# Substitutions in a minibinder against a chitin-binding type-3 domain-containing protein

Target, an Oscillospiraceae protein or possibly one domain of it: MWDMNGQVQQFYRLLQLFAAQLEPARAMEVAWVYPEFVPGVVYQTGDYLRRGLNAVGDPQLYQVTLDHRSSAGAPPERTPELYEPVGLDGGGTPLWSRPAGDADGYERGDVVSFRGLRYRCLADRCLFSPEEAPADWEAQPQNAEEPPVD

Starting binder, 69 residues: QLTLDEMIEALEGGKPSKKKGTAIELVITEEDYDEFVKKVSTDPKKQEREKALVKEMIKEIQERLEELQ

The target site is largely helical, with a hydrophobic patch formed by Phe11, Tyr12, Leu14, Leu15, Phe18, Val30 and Trp32. Charged target residues Arg26, Asp58 and Asp104 border it, and all three binder helices make contact with the site.

All structures and binding outcomes are computed, and none has been checked by experiment. Substitutions are in the binder, and each variant is built on and compared with the reference, the best design so far.

## 1. Glu35Gln + Glu50Ser

Predicted affinity decreases with Glu35Gln + Glu50Ser. In the reference, Glu35 rests against target Met4 and Glu50 against target Trp32. The variant gives up both negative charges and has no reliable pose, leaving the effect of each substitution unresolved.

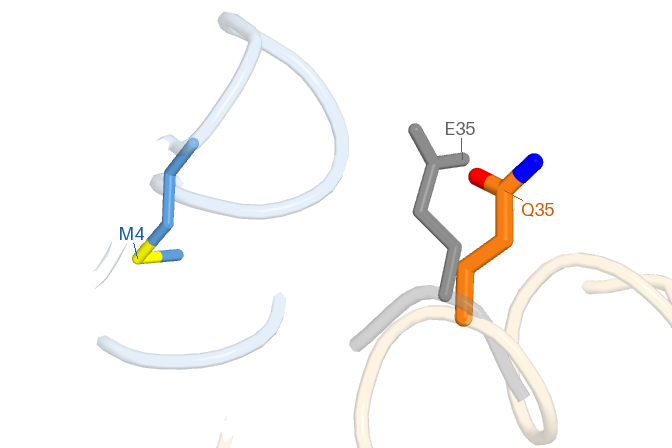
Glu35Gln beside target Met4, with the old side chain gray, the new one orange and target residues blue. Dashes in these pictures mark polar contacts in a single prediction; some don't hold up in repeat predictions, and the text doesn't count them.

## 2. Asp32Asn

Asp32Asn makes the modelled interaction much weaker. Asp32, in helix 2, has no consistent target contact, and the variant cannot be placed with confidence. The contacts do not explain this result.

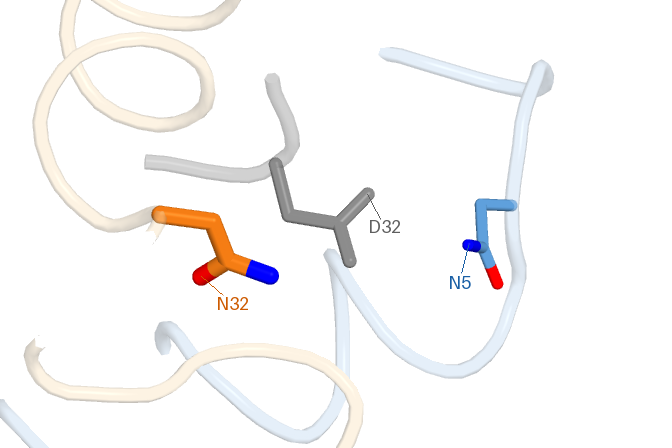
Asp32Asn near target Asn5, overlaid on the reference pose.

## 3. Tyr33Asp

With Tyr33Asp, predicted affinity is far lower. Tyr33 of helix 2 lies against target Phe11, whereas the variant finds no dependable pose. A short, charged side chain is probably a poor neighbor for that nonpolar ring.

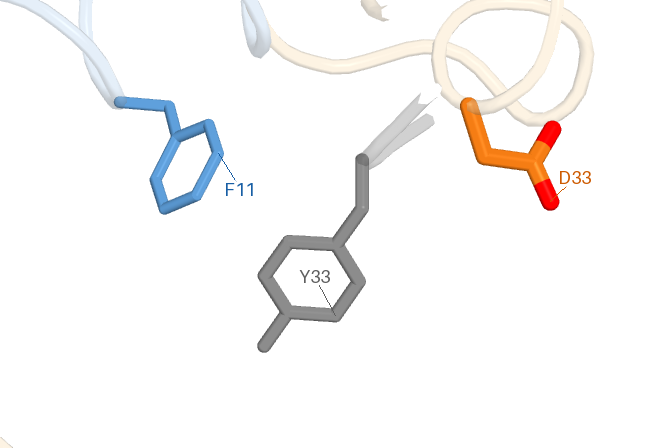
Tyr33Asp beside target Phe11, overlaid on the reference pose.

## 4. Glu50Ser

Glu50Ser alone lowers predicted affinity. Glu50 of helix 3 contacts target Trp32, and the pose becomes uncertain with serine, which may lack the reach or charge this position needs. This substitution could account for the decline in variant 1.

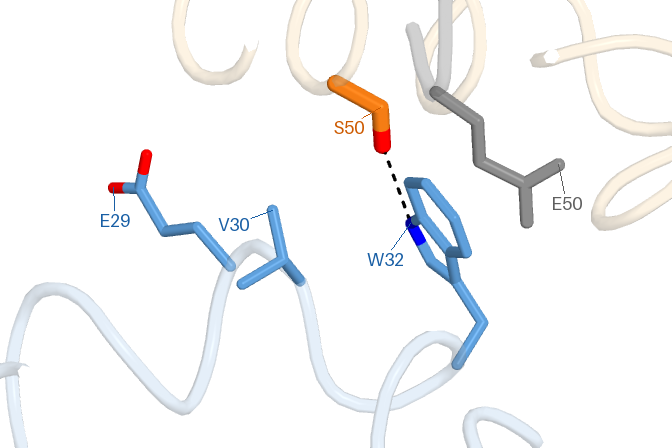
Glu50Ser with target Glu29, Val30 and Trp32.

## 5. Ile28Val + Glu60Lys

The modelled interaction gets weaker with Ile28Val + Glu60Lys, and no reliable pose emerges. Loop residue Ile28 touches target Phe11, while Glu60 lies against target Phe18 and forms a salt bridge with target Arg26. Lysine could repel that arginine and valine could loosen the packing, but the effects are not separated.

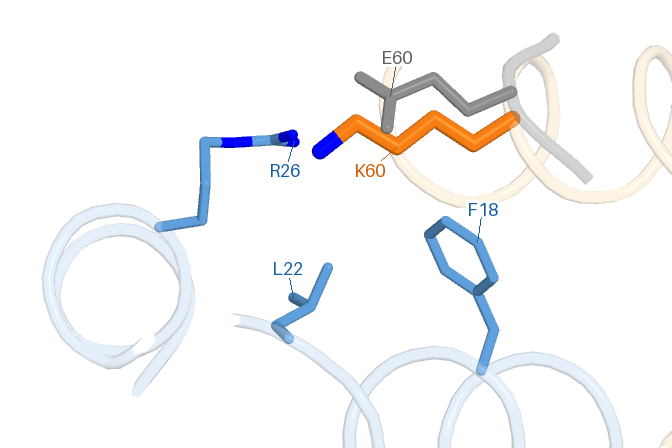
Glu60Lys with target Phe18, Leu22 and Arg26, overlaid on the reference pose.

## 6. Met57Gln

Predicted affinity falls sharply with Met57Gln. Met57 of helix 3 nestles among target Leu15, Phe18 and Val30, and the variant has no well-defined placement. Glutamine is similar in length, so the likely cost is burying a polar amide among nonpolar groups.

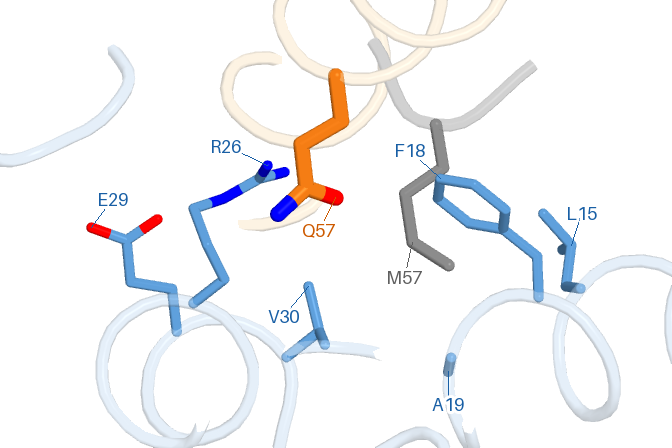
Met57Gln among target Leu15, Phe18 and Val30, overlaid on the reference pose.

## 7. Val40Ile

Val40Ile leaves predicted affinity essentially unchanged. Like valine, isoleucine contacts target Tyr12 and Trp32, and binder Leu53 now also reaches that tryptophan. The extra carbon appears to fit without benefit, and the reference keeps Val40.

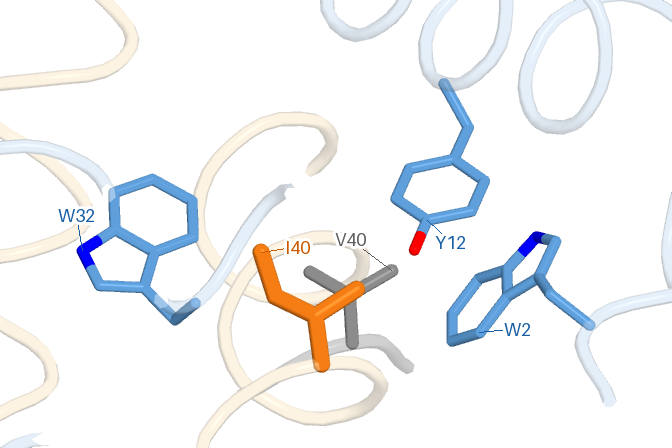
Val40Ile with target Trp2, Tyr12 and Trp32.

## 8. Glu50Asp

The modelled interaction is about as strong with Glu50Asp. Aspartate preserves the packing against target Trp32 and adds a hydrogen bond to it, while binder Arg49 loses its packing against target Asp104. Together with the serine result, this suggests that a carboxylate matters more than length here. Glu50 stays.

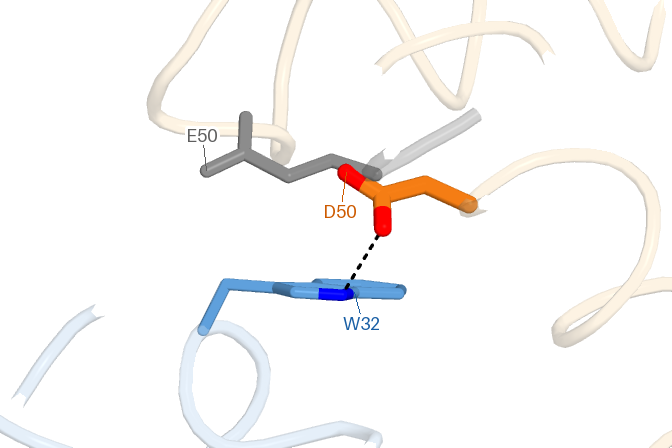
Glu50Asp beside target Trp32.

## 9. Leu53Ala

Predicted affinity increases with Leu53Ala, which becomes the reference. Leu53 of helix 3 contacts target Val30 and Ala100, whereas alanine only grazes Val30. Binder Arg49 also stops packing against target Asp104. Lost contacts do not explain a gain, but relief of crowding or alanine's high helix propensity might.

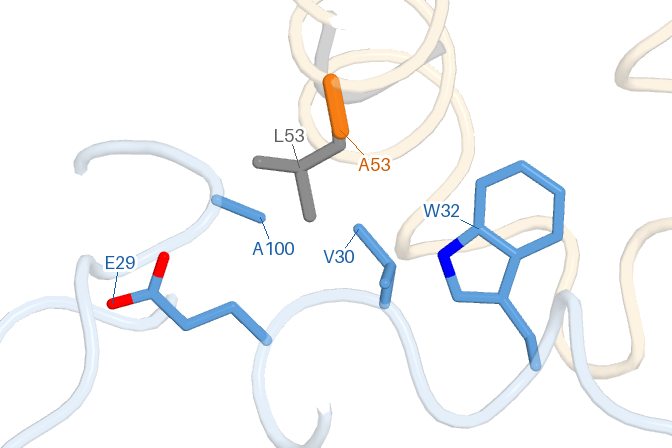
Leu53Ala with target Glu29, Val30, Trp32 and Ala100.

## 10. Leu2Met + Asp32Asn

Leu2Met + Asp32Asn strengthens the modelled interaction, and both are carried forward. Binder position 2 has no persistent target contact with either residue. Asp32 now lies against target Trp2 in the reference, and asparagine keeps that contact. The contacts do not explain the gain. Since Asp32Asn was strongly unfavorable in variant 2, its effect may depend on Met2 or Ala53.

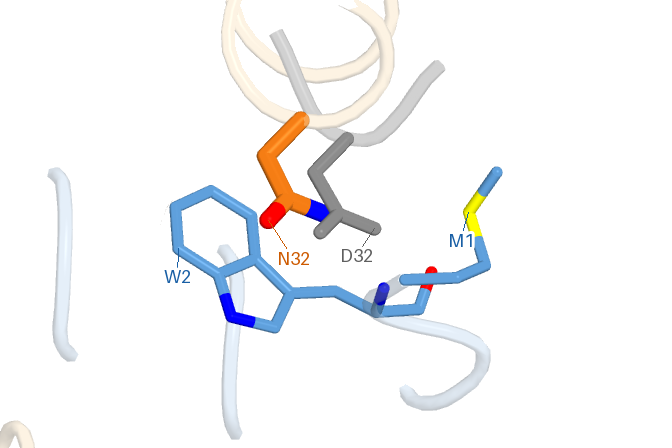
Asp32Asn with target Met1 and Trp2.

## 11. Phe36Leu

For Phe36Leu, predicted affinity is lower. Phe36 of helix 2 spans target Phe11, Tyr12, Leu15 and Trp32. Leucine keeps Tyr12 and Leu15 and picks up target Val8, but loses Phe11 and Trp32. The smaller side chain seems to fill this aromatic pocket less well, at least with its neighbors unchanged.

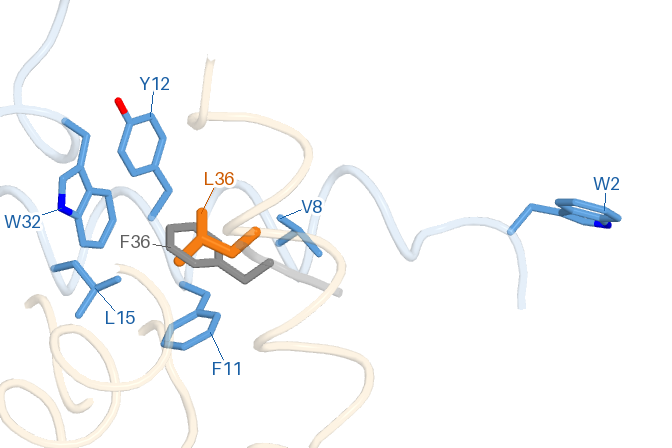
Phe36Leu among target Val8, Phe11, Tyr12, Leu15 and Trp32.

## 12. Ile61Val

Ile61Val causes a large decrease in predicted affinity. Ile61 of helix 3 sits against target Leu14 and Phe18, and the variant's pose is unresolved. Valine is only one carbon smaller, which suggests that this spot needs close hydrophobic filling.

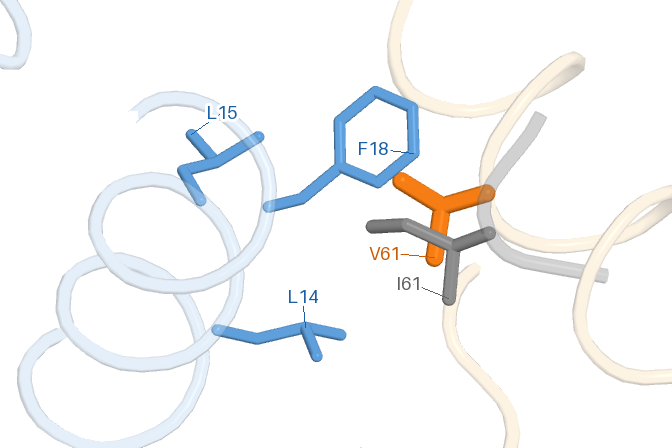
Ile61Val with target Leu14, Leu15 and Phe18.

## 13. Phe36Tyr + Arg64Val

Under Phe36Tyr + Arg64Val the modelled interaction becomes far weaker, with no trustworthy pose. Phe36 occupies the pocket around target Phe11 and Trp32, while Arg64 only brushes target Gln21. A buried hydroxyl could be costly, as could valine's low helix propensity, but neither substitution is isolated.

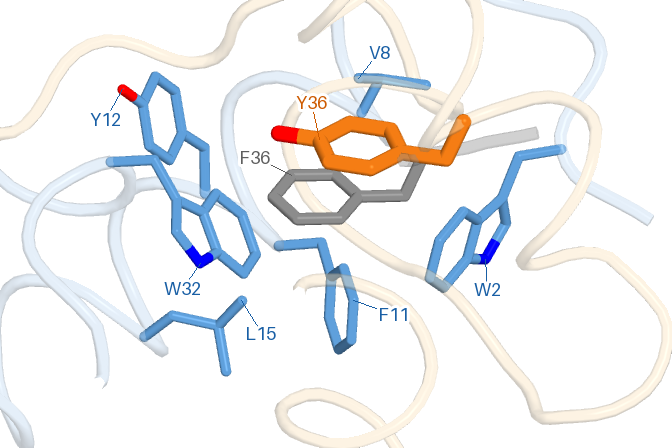
Phe36Tyr among target Phe11, Tyr12, Leu15 and Trp32, overlaid on the reference pose.

## 14. Phe36Leu + Ile58Val

Predicted affinity barely changes with Phe36Leu + Ile58Val, and neither is kept. Leu36 contacts target Val8, Phe11 and Tyr12, giving up Leu15 and Trp32. Val58 retains target Phe11 but loses Leu15, and binder Ile8 parts from target Gln10. Unlike in variant 11, Leu36 reaches Phe11, so the smaller Val58 may permit compensating repacking.

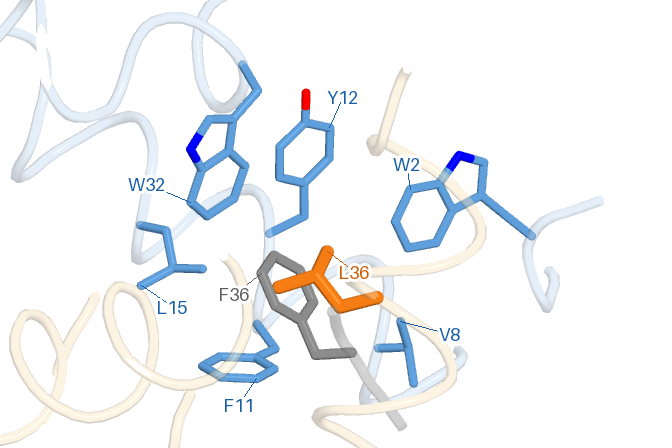
Phe36Leu among target Val8, Phe11, Tyr12, Leu15 and Trp32.

## 15. Tyr33Gln

Tyr33Gln gives higher predicted affinity and becomes the reference. Glutamine maintains the contact with target Phe11. Binder Leu4 gains target Leu14 and binder Leu26 gains target Trp2, while binder Val40 and Val54 lose target Trp32 and Leu15, respectively. The benefit may come from this resettling. Position 33 apparently needs no ring, and glutamine, longer than aspartate and uncharged, may sit more easily beside Phe11.

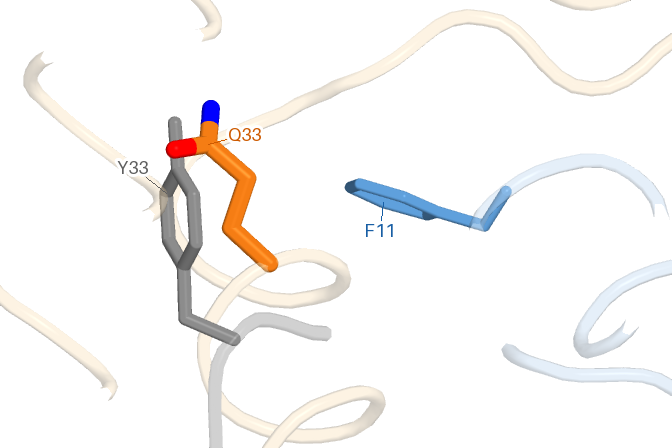
Tyr33Gln beside target Phe11.

## 16. Glu35Lys

A steep drop in predicted affinity follows Glu35Lys. Glu35 lies against target Trp2 in the reference, and the variant lacks a credible pose. No salt bridge to the target is lost, so the contacts offer little explanation. The reversed charge might disturb helix 2, where binder Lys39 is one turn away.

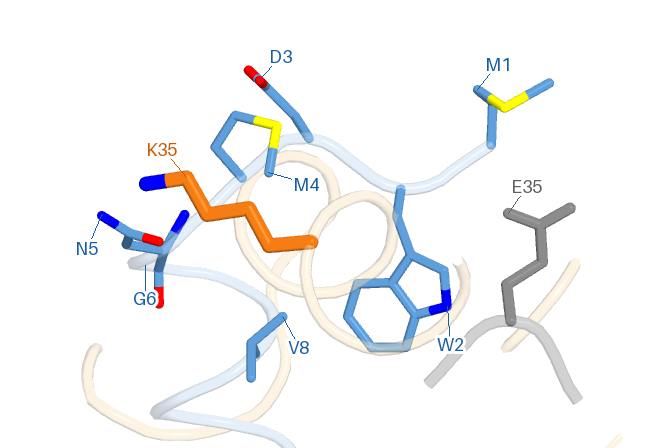
Glu35Lys near target Met1, Trp2, Asp3 and Met4, overlaid on the reference pose.

## 17. Asp5Leu + Ile61Gln

With Asp5Leu + Ile61Gln, the modelled interaction is much weaker and the placement uncertain. Leucine cannot reproduce the hydrogen bond from Asp5 to target Gln10, and glutamine brings a polar group to where Ile61 meets target Leu14 and Phe18. Variant 12 makes position 61 a plausible cause, though either substitution could contribute.

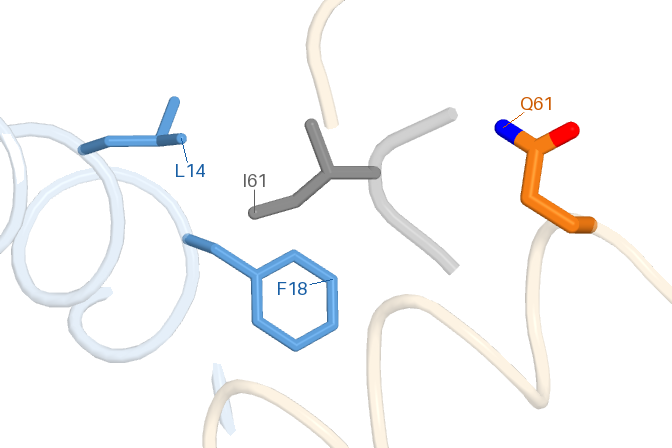
Ile61Gln with target Leu14 and Phe18, overlaid on the reference pose.

## 18. Lys20Pro + Glu50Tyr

Lys20Pro + Glu50Tyr decreases predicted affinity. Loop position 20 makes no lasting target contact before or after, and Tyr50, like glutamate, lies against target Trp32. The pose shifts, however: binder Leu4 leaves target Gln10, Phe11 and Leu14, while binder Met2 and Met7 reach target Leu17 and binder Ile24 reaches target Leu14. Either a stiffer loop or the bulky, uncharged tyrosine could be responsible.

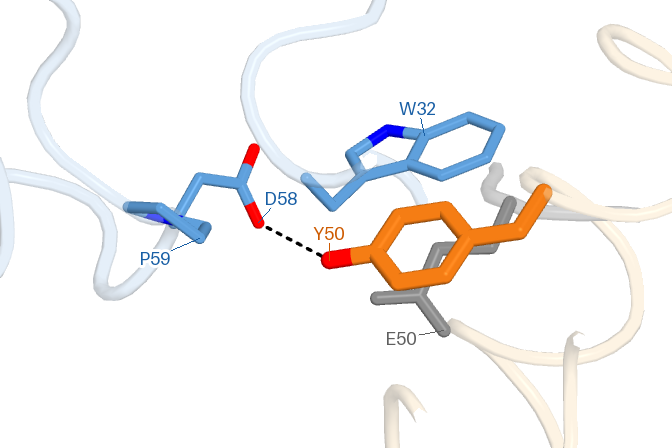
Glu50Tyr with target Trp32, Asp58 and Pro59.

## Final design and target preferences

The best design is variant 15, carrying Leu2Met + Asp32Asn + Tyr33Gln + Leu53Ala. Its interface is confidently modelled, and its predicted affinity is much higher than that of the starting binder.

Final sequence: QMTLDEMIEALEGGKPSKKKGTAIELVITEENQDEFVKKVSTDPKKQEREKAAVKEMIKEIQERLEELQ

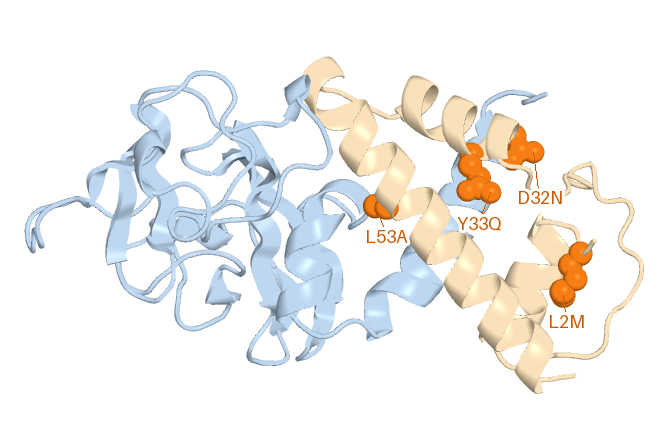
The final complex, with the target pale blue, the binder pale orange and side chains that differ from the start as orange spheres.

The predictions favor close hydrophobic cover of target Phe11, Leu14, Leu15 and Phe18, with phenylalanine at binder position 36, methionine at 57 and isoleucine at 61. Binder Leu4, Met7, Ile8, Val54 and Ile58 complete this surface, although most were not varied. At its margins, the predictions favor alanine at 53 and glutamine at 33, and accept valine or isoleucine at 40 and either acidic residue at 50, beside target Trp32.

Around the rim, the final model pairs binder Lys46 and Arg49 with target Asp58 and Asp104, and binder Lys45 with target Glu107. Binder Glu12 and Glu60 meet target Arg13 and Arg26, respectively. None of these salt bridges was tested in isolation.

The predictions argue against a polar side chain at binder position 57, a smaller one at 61, aspartate at 33, lysine at 35 and serine at 50. Asparagine at 32 is favored only alongside Met2 and Ala53, and leucine at 36 is tolerated only with Val58.